User: A tryptophan on one of the target's helices stands out at this site. What does a binder need around it? The target is a bacterial GCAxxG family protein.

Target sequence: MKELINDRVHNYYWNEDLNCAVTTLRILSELFHTEVNAQVVEAAIGMNGAGRSGAQCGLVEGTLMFIGIYGAQKGLSKDEIVKLCYEFAKAFQQRFKSLACKELRPNGFNADDPPHLCEGKTKIAISFSEDFILKAMK

Starting minibinder: QTELEEAAEVYEDDRDLYYDEKANYEEFLKYGMSEEQYDAYIAELEAEMEVSEEKYERALEAAAAQ

A model of the two together, with the target as the first chain:
């Protein structure tokens, strides 16, 4: 499971040059066997630190988008989906100590930074998201 | 889940990632990372692992004191 996630993150980051939000959404859809429309994937493109402003973490946003898709498919109400998203954000913040992209990147946002420096955290965070969803939506 | 179990899981995640990525040196260079960039990435993973290892060791000590 973790080895598959690690391999998919590496491939999406380096072979397809996807950002953290799109990568998260794609991998969760694969792990839970849930098709995600191309338009939804396109909607995630700008959610990597709020357009790279260093703000809202795409690892969180990609998971929240997936919870909405998967939760609706499972028949959850809007209120139940929002509650799960709130609980995920709190759990993520407790585990990773921030929801902000600039605080999660190893060296912050520098023009010289190599692409996808968040790869290590992305691998761990997607595994965390999978575990959360499995426990919450049995 | 106990504080000890949580700390162990975090440390094991960091440790496993560190050693996996260390083994992937040639792959990272093939995909465009310079040696300097790779060394910095590995150093960051090592620093994260050291922090989580220390927290785990403290949680072990706390559990043993009970």
């Amino acid at each position: 499971m973790k080895e598959l996630i690690n391999d998919r993150v590496h491939n999406y980051y380096w072979n397809e040059d996807l950002n953290c939000a799109v990568t998260t959404l794609r991998i969760l859809s694969e792990l839970f066997h849930t098709e995600v429309n191309a338009q939804v994937v396109e909607a995630a493109i700008g959610m990597n630190g709020a357009g790279r402003s260093g703000a809202q973490c795409g690892l969180v946003e990609g998971t929240l988008m997936f919870i909405g898709i998967y939760g609706a498919q499972k028949g959850l109400s809007k209120d139940e989906i929002v509650k799960l998203c709130y609980e995920f954000a709190k759990a993520f913040q407790q585990r990773f100590k921030s929801l902000a992209c600039k605080e999660l990147r190893p060296n912050g946002f520098n023009a010289d930074d190599p692409p996808h420096l968040c790869e290590g955290k992305t691998k761990i965070a997607i595994s965390f998201s999978e575990d959360f969803i499995l426990k919450a939506m049995k | 889940q106990t504080e000890l179990e949580e700390a162990a899981e975090v440390y094991e995640d960091d440790r496993d990632l560190y050693y996996d990525e260390k083994a992937n040196y040639e792959e990272f260079l093939k995909y465009g990372m310079s040696e300097e960039q790779y060394d910095a990435y590995i150093a960051e993973l090592e620093a994260e692992m050291e922090v989580s290892e220390e927290k785990y060791e403290r949680a072990l000590e706390a559990a043993a004191a009970q």

Reply: That residue is the target's W14, and the starting binder meets it with F28, Y31 and M33. Every structure here, and every gain, loss or tie in binding, is a computational estimate rather than a measurement.

User: Each round mutates the baseline, the best design so far. I can only afford improvements. Does F to K at position 28 with Y to N at position 41 qualify?

Reply: It doesn't; predicted binding goes down. The binder's F28, in helix 1, rests against target H10, W14 and E119, while Y41, in helix 2, hydrogen-bonds to the target's G120 backbone. With both rings gone, the variant cannot be placed reliably. Either loss could be responsible.

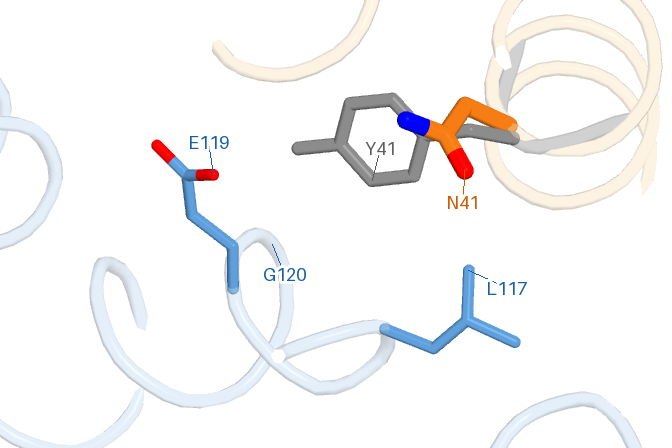
Y to N at position 41 near target L117, E119 and G120, with the old side chain gray, the new one orange and target residues blue. Only one of the repeated predictions is pictured each time, with dashes for its possible hydrogen bonds; only those that persist from model to model count as bonds in the text.

User: Does L to I at position 17 improve predicted binding?

Reply: No, it is predicted to be on a par. Leucine in helix 1 sits against target G120 and I124. Isoleucine keeps both and adds K121 in a different pose, so a similar branched hydrocarbon seems acceptable.

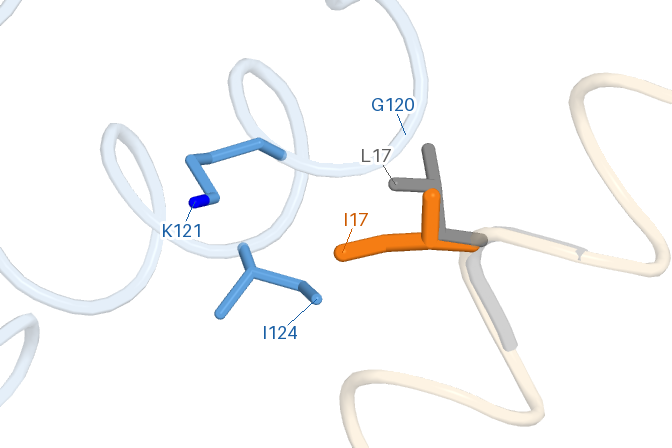
L to I at position 17 beside target G120, K121 and I124.

User: With A to F at position 40, is predicted binding weaker or stronger?

Reply: Stronger, the prediction says, and this becomes the baseline. Neither side chain holds a consistent target contact from this helix 2 position. However, binder E21 now packs against target K123, and binder Y41 against target E119 and G120, so the benefit may be indirect.

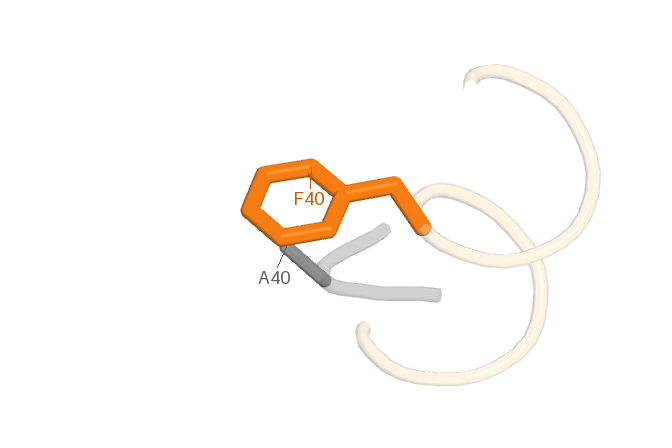
A to F at position 40, with no target residue near enough to draw.

User: Is the variant with E to Y at position 21 expected to bind more tightly?

Reply: No, less tightly in the prediction, with no dependable placement. The helix 1 glutamate forms a salt bridge with target K123, though it also lies near the target's negative E119. Losing the bridge plausibly outweighs any relief from repulsion.

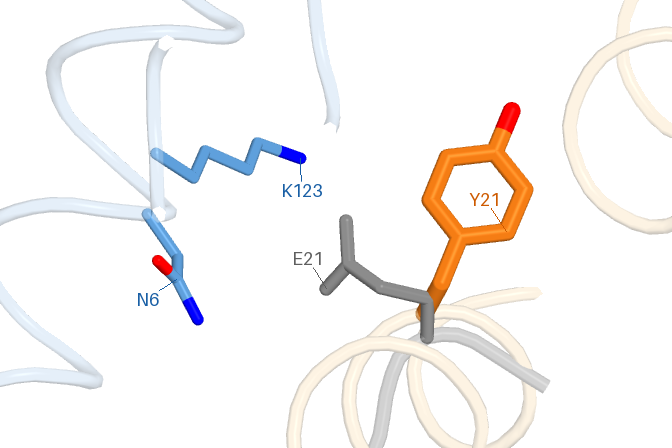
E to Y at position 21 near target N6 and K123.

User: Does V to Q at position 10 with F to L at position 28 strengthen, weaken or preserve modelled binding?

Reply: Weakens it greatly, by this estimate, and the binding position becomes uncertain. In the baseline, binder V10 in helix 1 leans on target R95, and F28 on target H10. One turns polar and the other loses its ring, but their effects can't be separated.

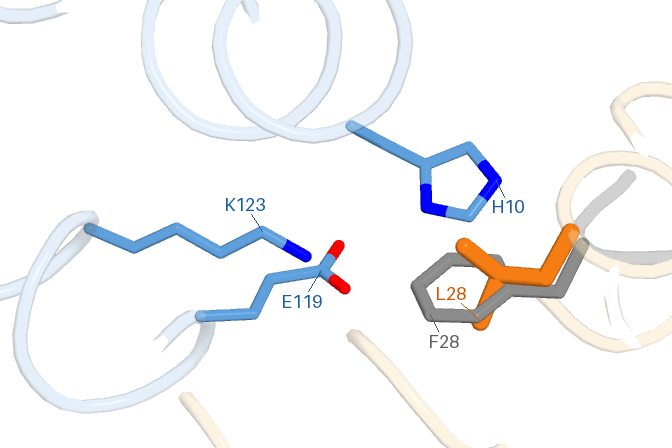
F to L at position 28 near target H10, E119 and K123.

User: Does F to Y at position 28 with Y to R at position 31 make the cut?

Reply: It does; predicted binding rises sharply, and both mutations join the baseline. In the preceding baseline, each helix 1 ring contacts only target H10. Now Y28 lies against target H10, W14 and E119 and hydrogen-bonds to E119 and K123. R31 lies along target H10 and W14 and hydrogen-bonds to N11 and N15. Binder E27 also gains a hydrogen bond to H10. Both new side chains combine packing with polar bonding, though this round cannot divide the credit.

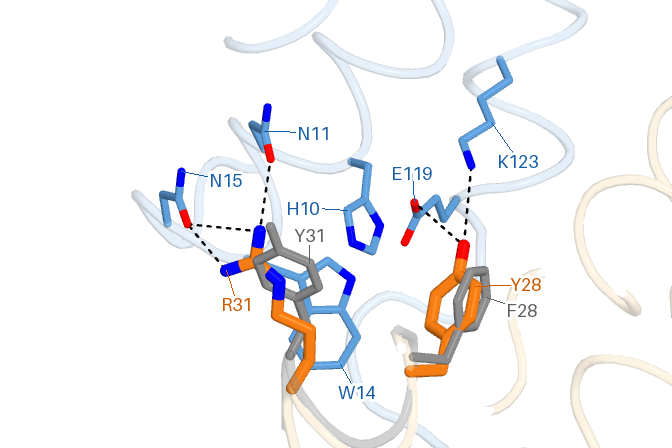
F to Y at position 28 and Y to R at position 31 among target H10, N11, W14, N15, E119 and K123.

User: Is computed binding improved by L to M at position 17 with M to L at position 33?

Reply: No, the modelled binding declines steeply. M17 keeps target G120 and I124 and adds K123, while L33, in the binder's loop, still meets target W14. Other contacts trade places, with binder E27 losing target H10 and binder E44 gaining a salt bridge to target R105. None of this clearly explains so large a drop.

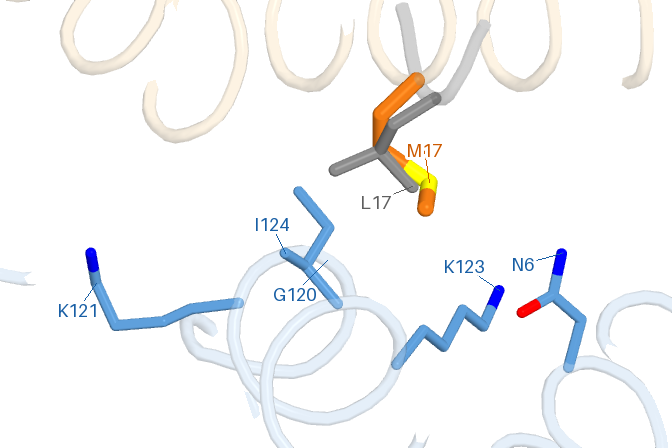
L to M at position 17 near target G120, K123 and I124.

User: Is expected binding weaker or stronger with Y to W at position 28 and Q to R at position 37?

Reply: Weaker, as predicted here. W28 keeps target W14 but trades H10 and the hydrogen bonds to E119 and K123 for P114 and L117. In helix 2, position 37 leaves target P114 for N110 and a salt bridge with D113. The binder shifts, and its E21 loses the bridge to target K123. The new contacts apparently fail to replace the old network.

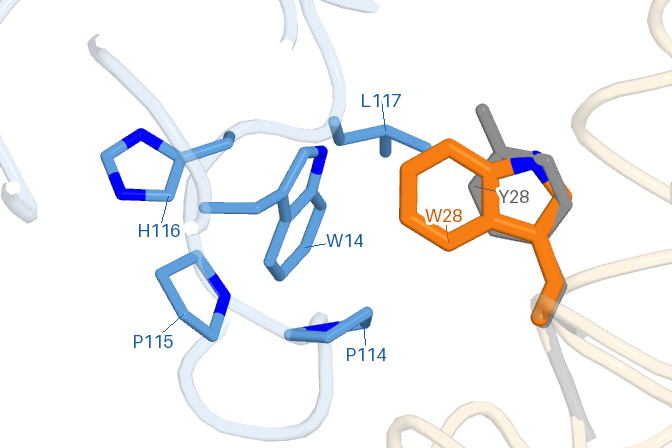
Y to W at position 28 near target W14, P114 and L117.

User: Is modelled binding tighter with R to E at position 31 and K to D at position 55?

Reply: No, it is predicted to be far looser, with no trustworthy arrangement. Binder K55, in helix 2, sits near target K97, so an acid there looks sensible. But glutamate at 31 is shorter than arginine and cannot donate its hydrogen bonds to target N11 and N15. That may be the cost, though the pairing leaves it open.

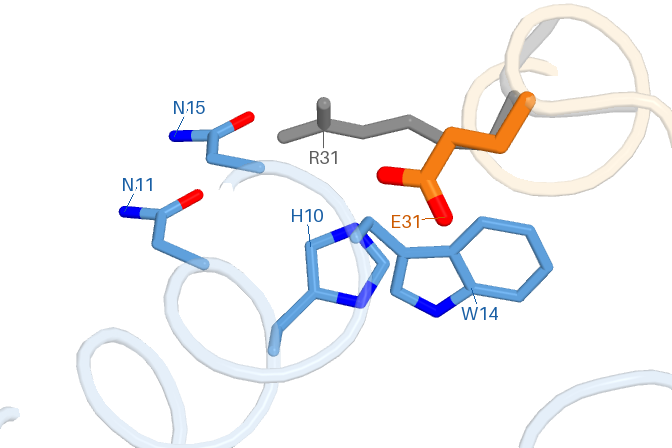
R to E at position 31 near target H10, N11, W14 and N15.

User: What is your estimate for E to M at position 44?

Reply: It preserves binding, by this estimate, so the baseline stays. Both side chains reach target L117 from helix 2, suggesting that the charge is dispensable here.

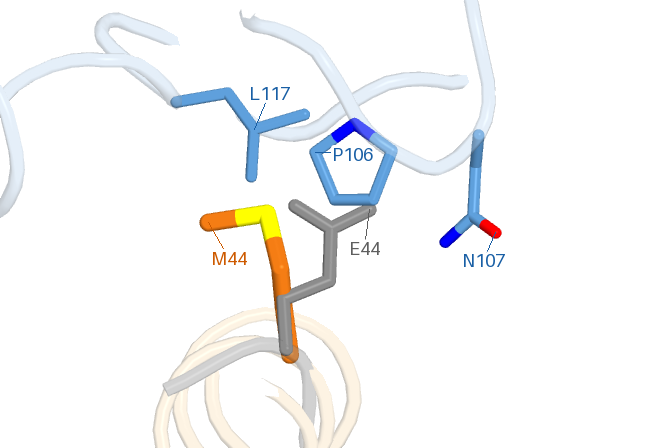
E to M at position 44 near target P106, N107 and L117.

User: Does D to E at position 13 qualify as an improvement?

Reply: It doesn't; computed binding falls heavily. Both acids, in helix 1, form salt bridges with target K2 and R95 and touch I124. The contacts don't explain the fall, although the extra carbon might strain the fit.

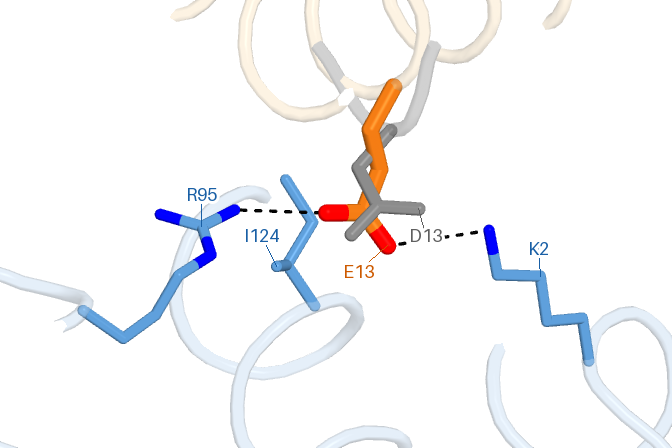
D to E at position 13 beside target K2, R95 and I124.

User: Has predicted binding improved with R to L at position 31?

Reply: No, the predicted decline is large. Leucine keeps target W14 but loses H10 and the hydrogen bonds to N11 and N15. This single mutation suggests that arginine's reach and polar tip matter beyond simply covering the tryptophan.

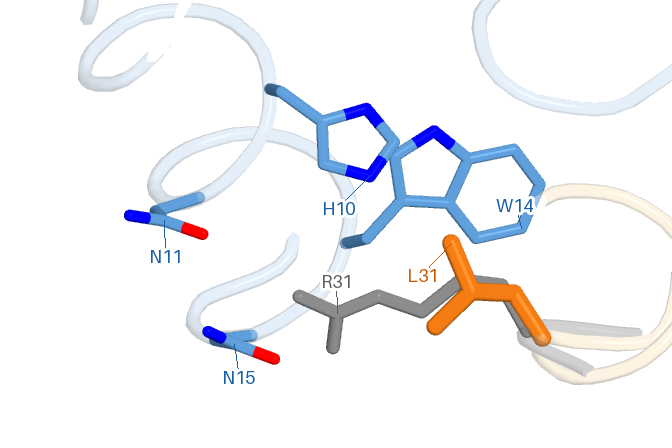
R to L at position 31 near target H10, N11, W14 and N15.

User: Would L to Q at position 17 make computed binding weaker or stronger?

Reply: Much weaker in the prediction, and no convincing pose emerges. Glutamine brings a polar amide to where leucine covers target G120 and I124. Since isoleucine is tolerated, this patch seems to prefer a branched, nonpolar side chain.

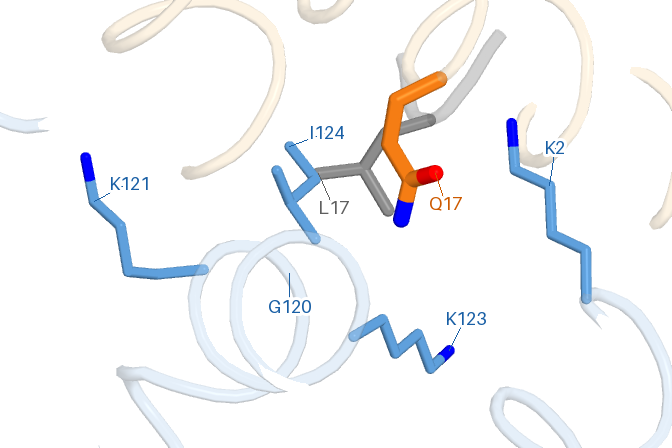
L to Q at position 17 near target G120, K123 and I124.

User: Is the variant with R to F at position 31 predicted to bind more tightly?

Reply: No, far less tightly, as modelled. A ring might seem a natural partner for target W14, yet F31 finds no lasting contact and cannot replace arginine's hydrogen bonds. The binder shifts, its E27 leaving target H10 and its Y28 leaving W14.

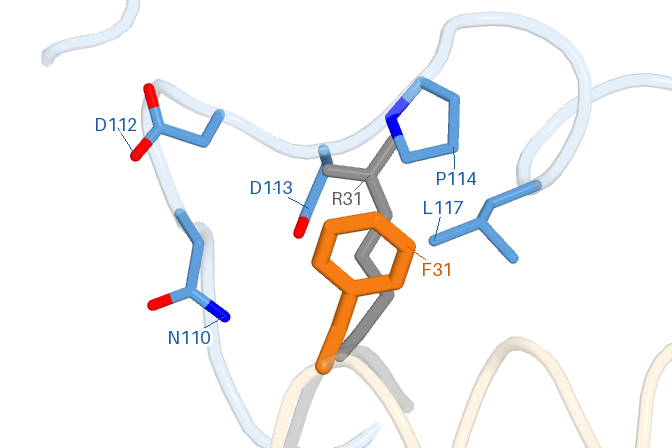
R to F at position 31 in the shifted pose, near target N110, D113, P114 and L117.

User: Does E to F at position 27 with F to Y at position 40 strengthen, weaken or preserve expected binding?

Reply: Weakens it greatly, by this estimate. Binder E27, in helix 1, packs and hydrogen-bonds with target H10, whereas F27 only grazes target D7. In this baseline F40 contacts target P114 and L117, and Y40 keeps only L117. Binder Y28 also loses target W14. Either mutation could be behind the drop.

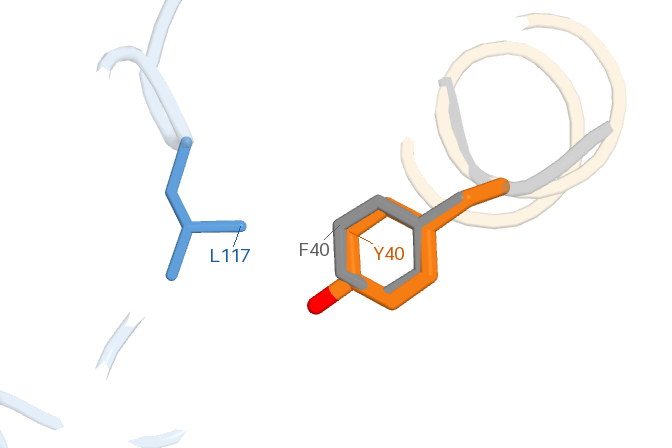
F to Y at position 40 beside target L117.

User: Is M to I at position 33 worth the budget?

Reply: It isn't; expected binding drops sharply, and the binder's placement is unresolved. The loop methionine rests on target W14. Its flexible, unbranched chain may fit best, which would agree with the earlier leucine variant, although that carried another mutation.

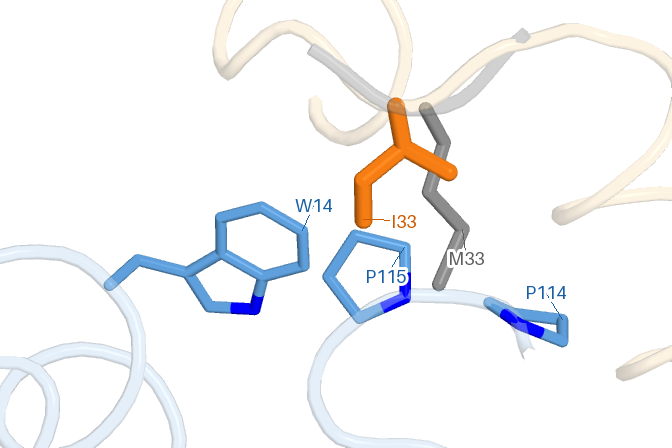
M to I at position 33 near target W14, P114 and P115.

User: Which design comes out best overall?

Reply: The one carrying F to Y at position 28, Y to R at position 31 and A to F at position 40. It is predicted to bind far better than the start, with a confidently modelled interface.

Final sequence: QTELEEAAEVYEDDRDLYYDEKANYEEYLKRGMSEEQYDFYIAELEAEMEVSEEKYERALEAAAAQ

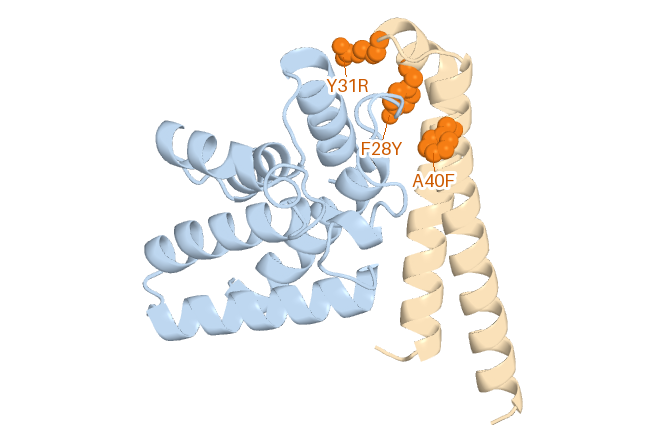
The whole final complex, with the target pale blue, the binder pale orange and the side chains that differ from the start as orange spheres.

User: So what does this target want from a binder?

Reply: The predictions favor side chains that both pack and hydrogen-bond around the target's H10 and W14. Binder R31 reaches target N11 and N15, and binder Y28 reaches target E119 and K123, though tyrosine's contribution is never isolated. They are flanked by E27 on target H10 and M33 on W14.

Farther along, the predictions favor leucine or isoleucine at binder position 17 over target G120 and I124, aspartate at 13 for target K2 and R95, and glutamate at 21 for target K123. In helix 2, F40 meets target P114 and L117, Y41 bonds to the G120 backbone, and position 44 accepts glutamate or methionine.

They disfavor leucine or phenylalanine at 31, glutamine at 17 and tyrosine at 21. Even mild-looking swaps, to glutamate at 13 or isoleucine at 33, carry a large predicted cost.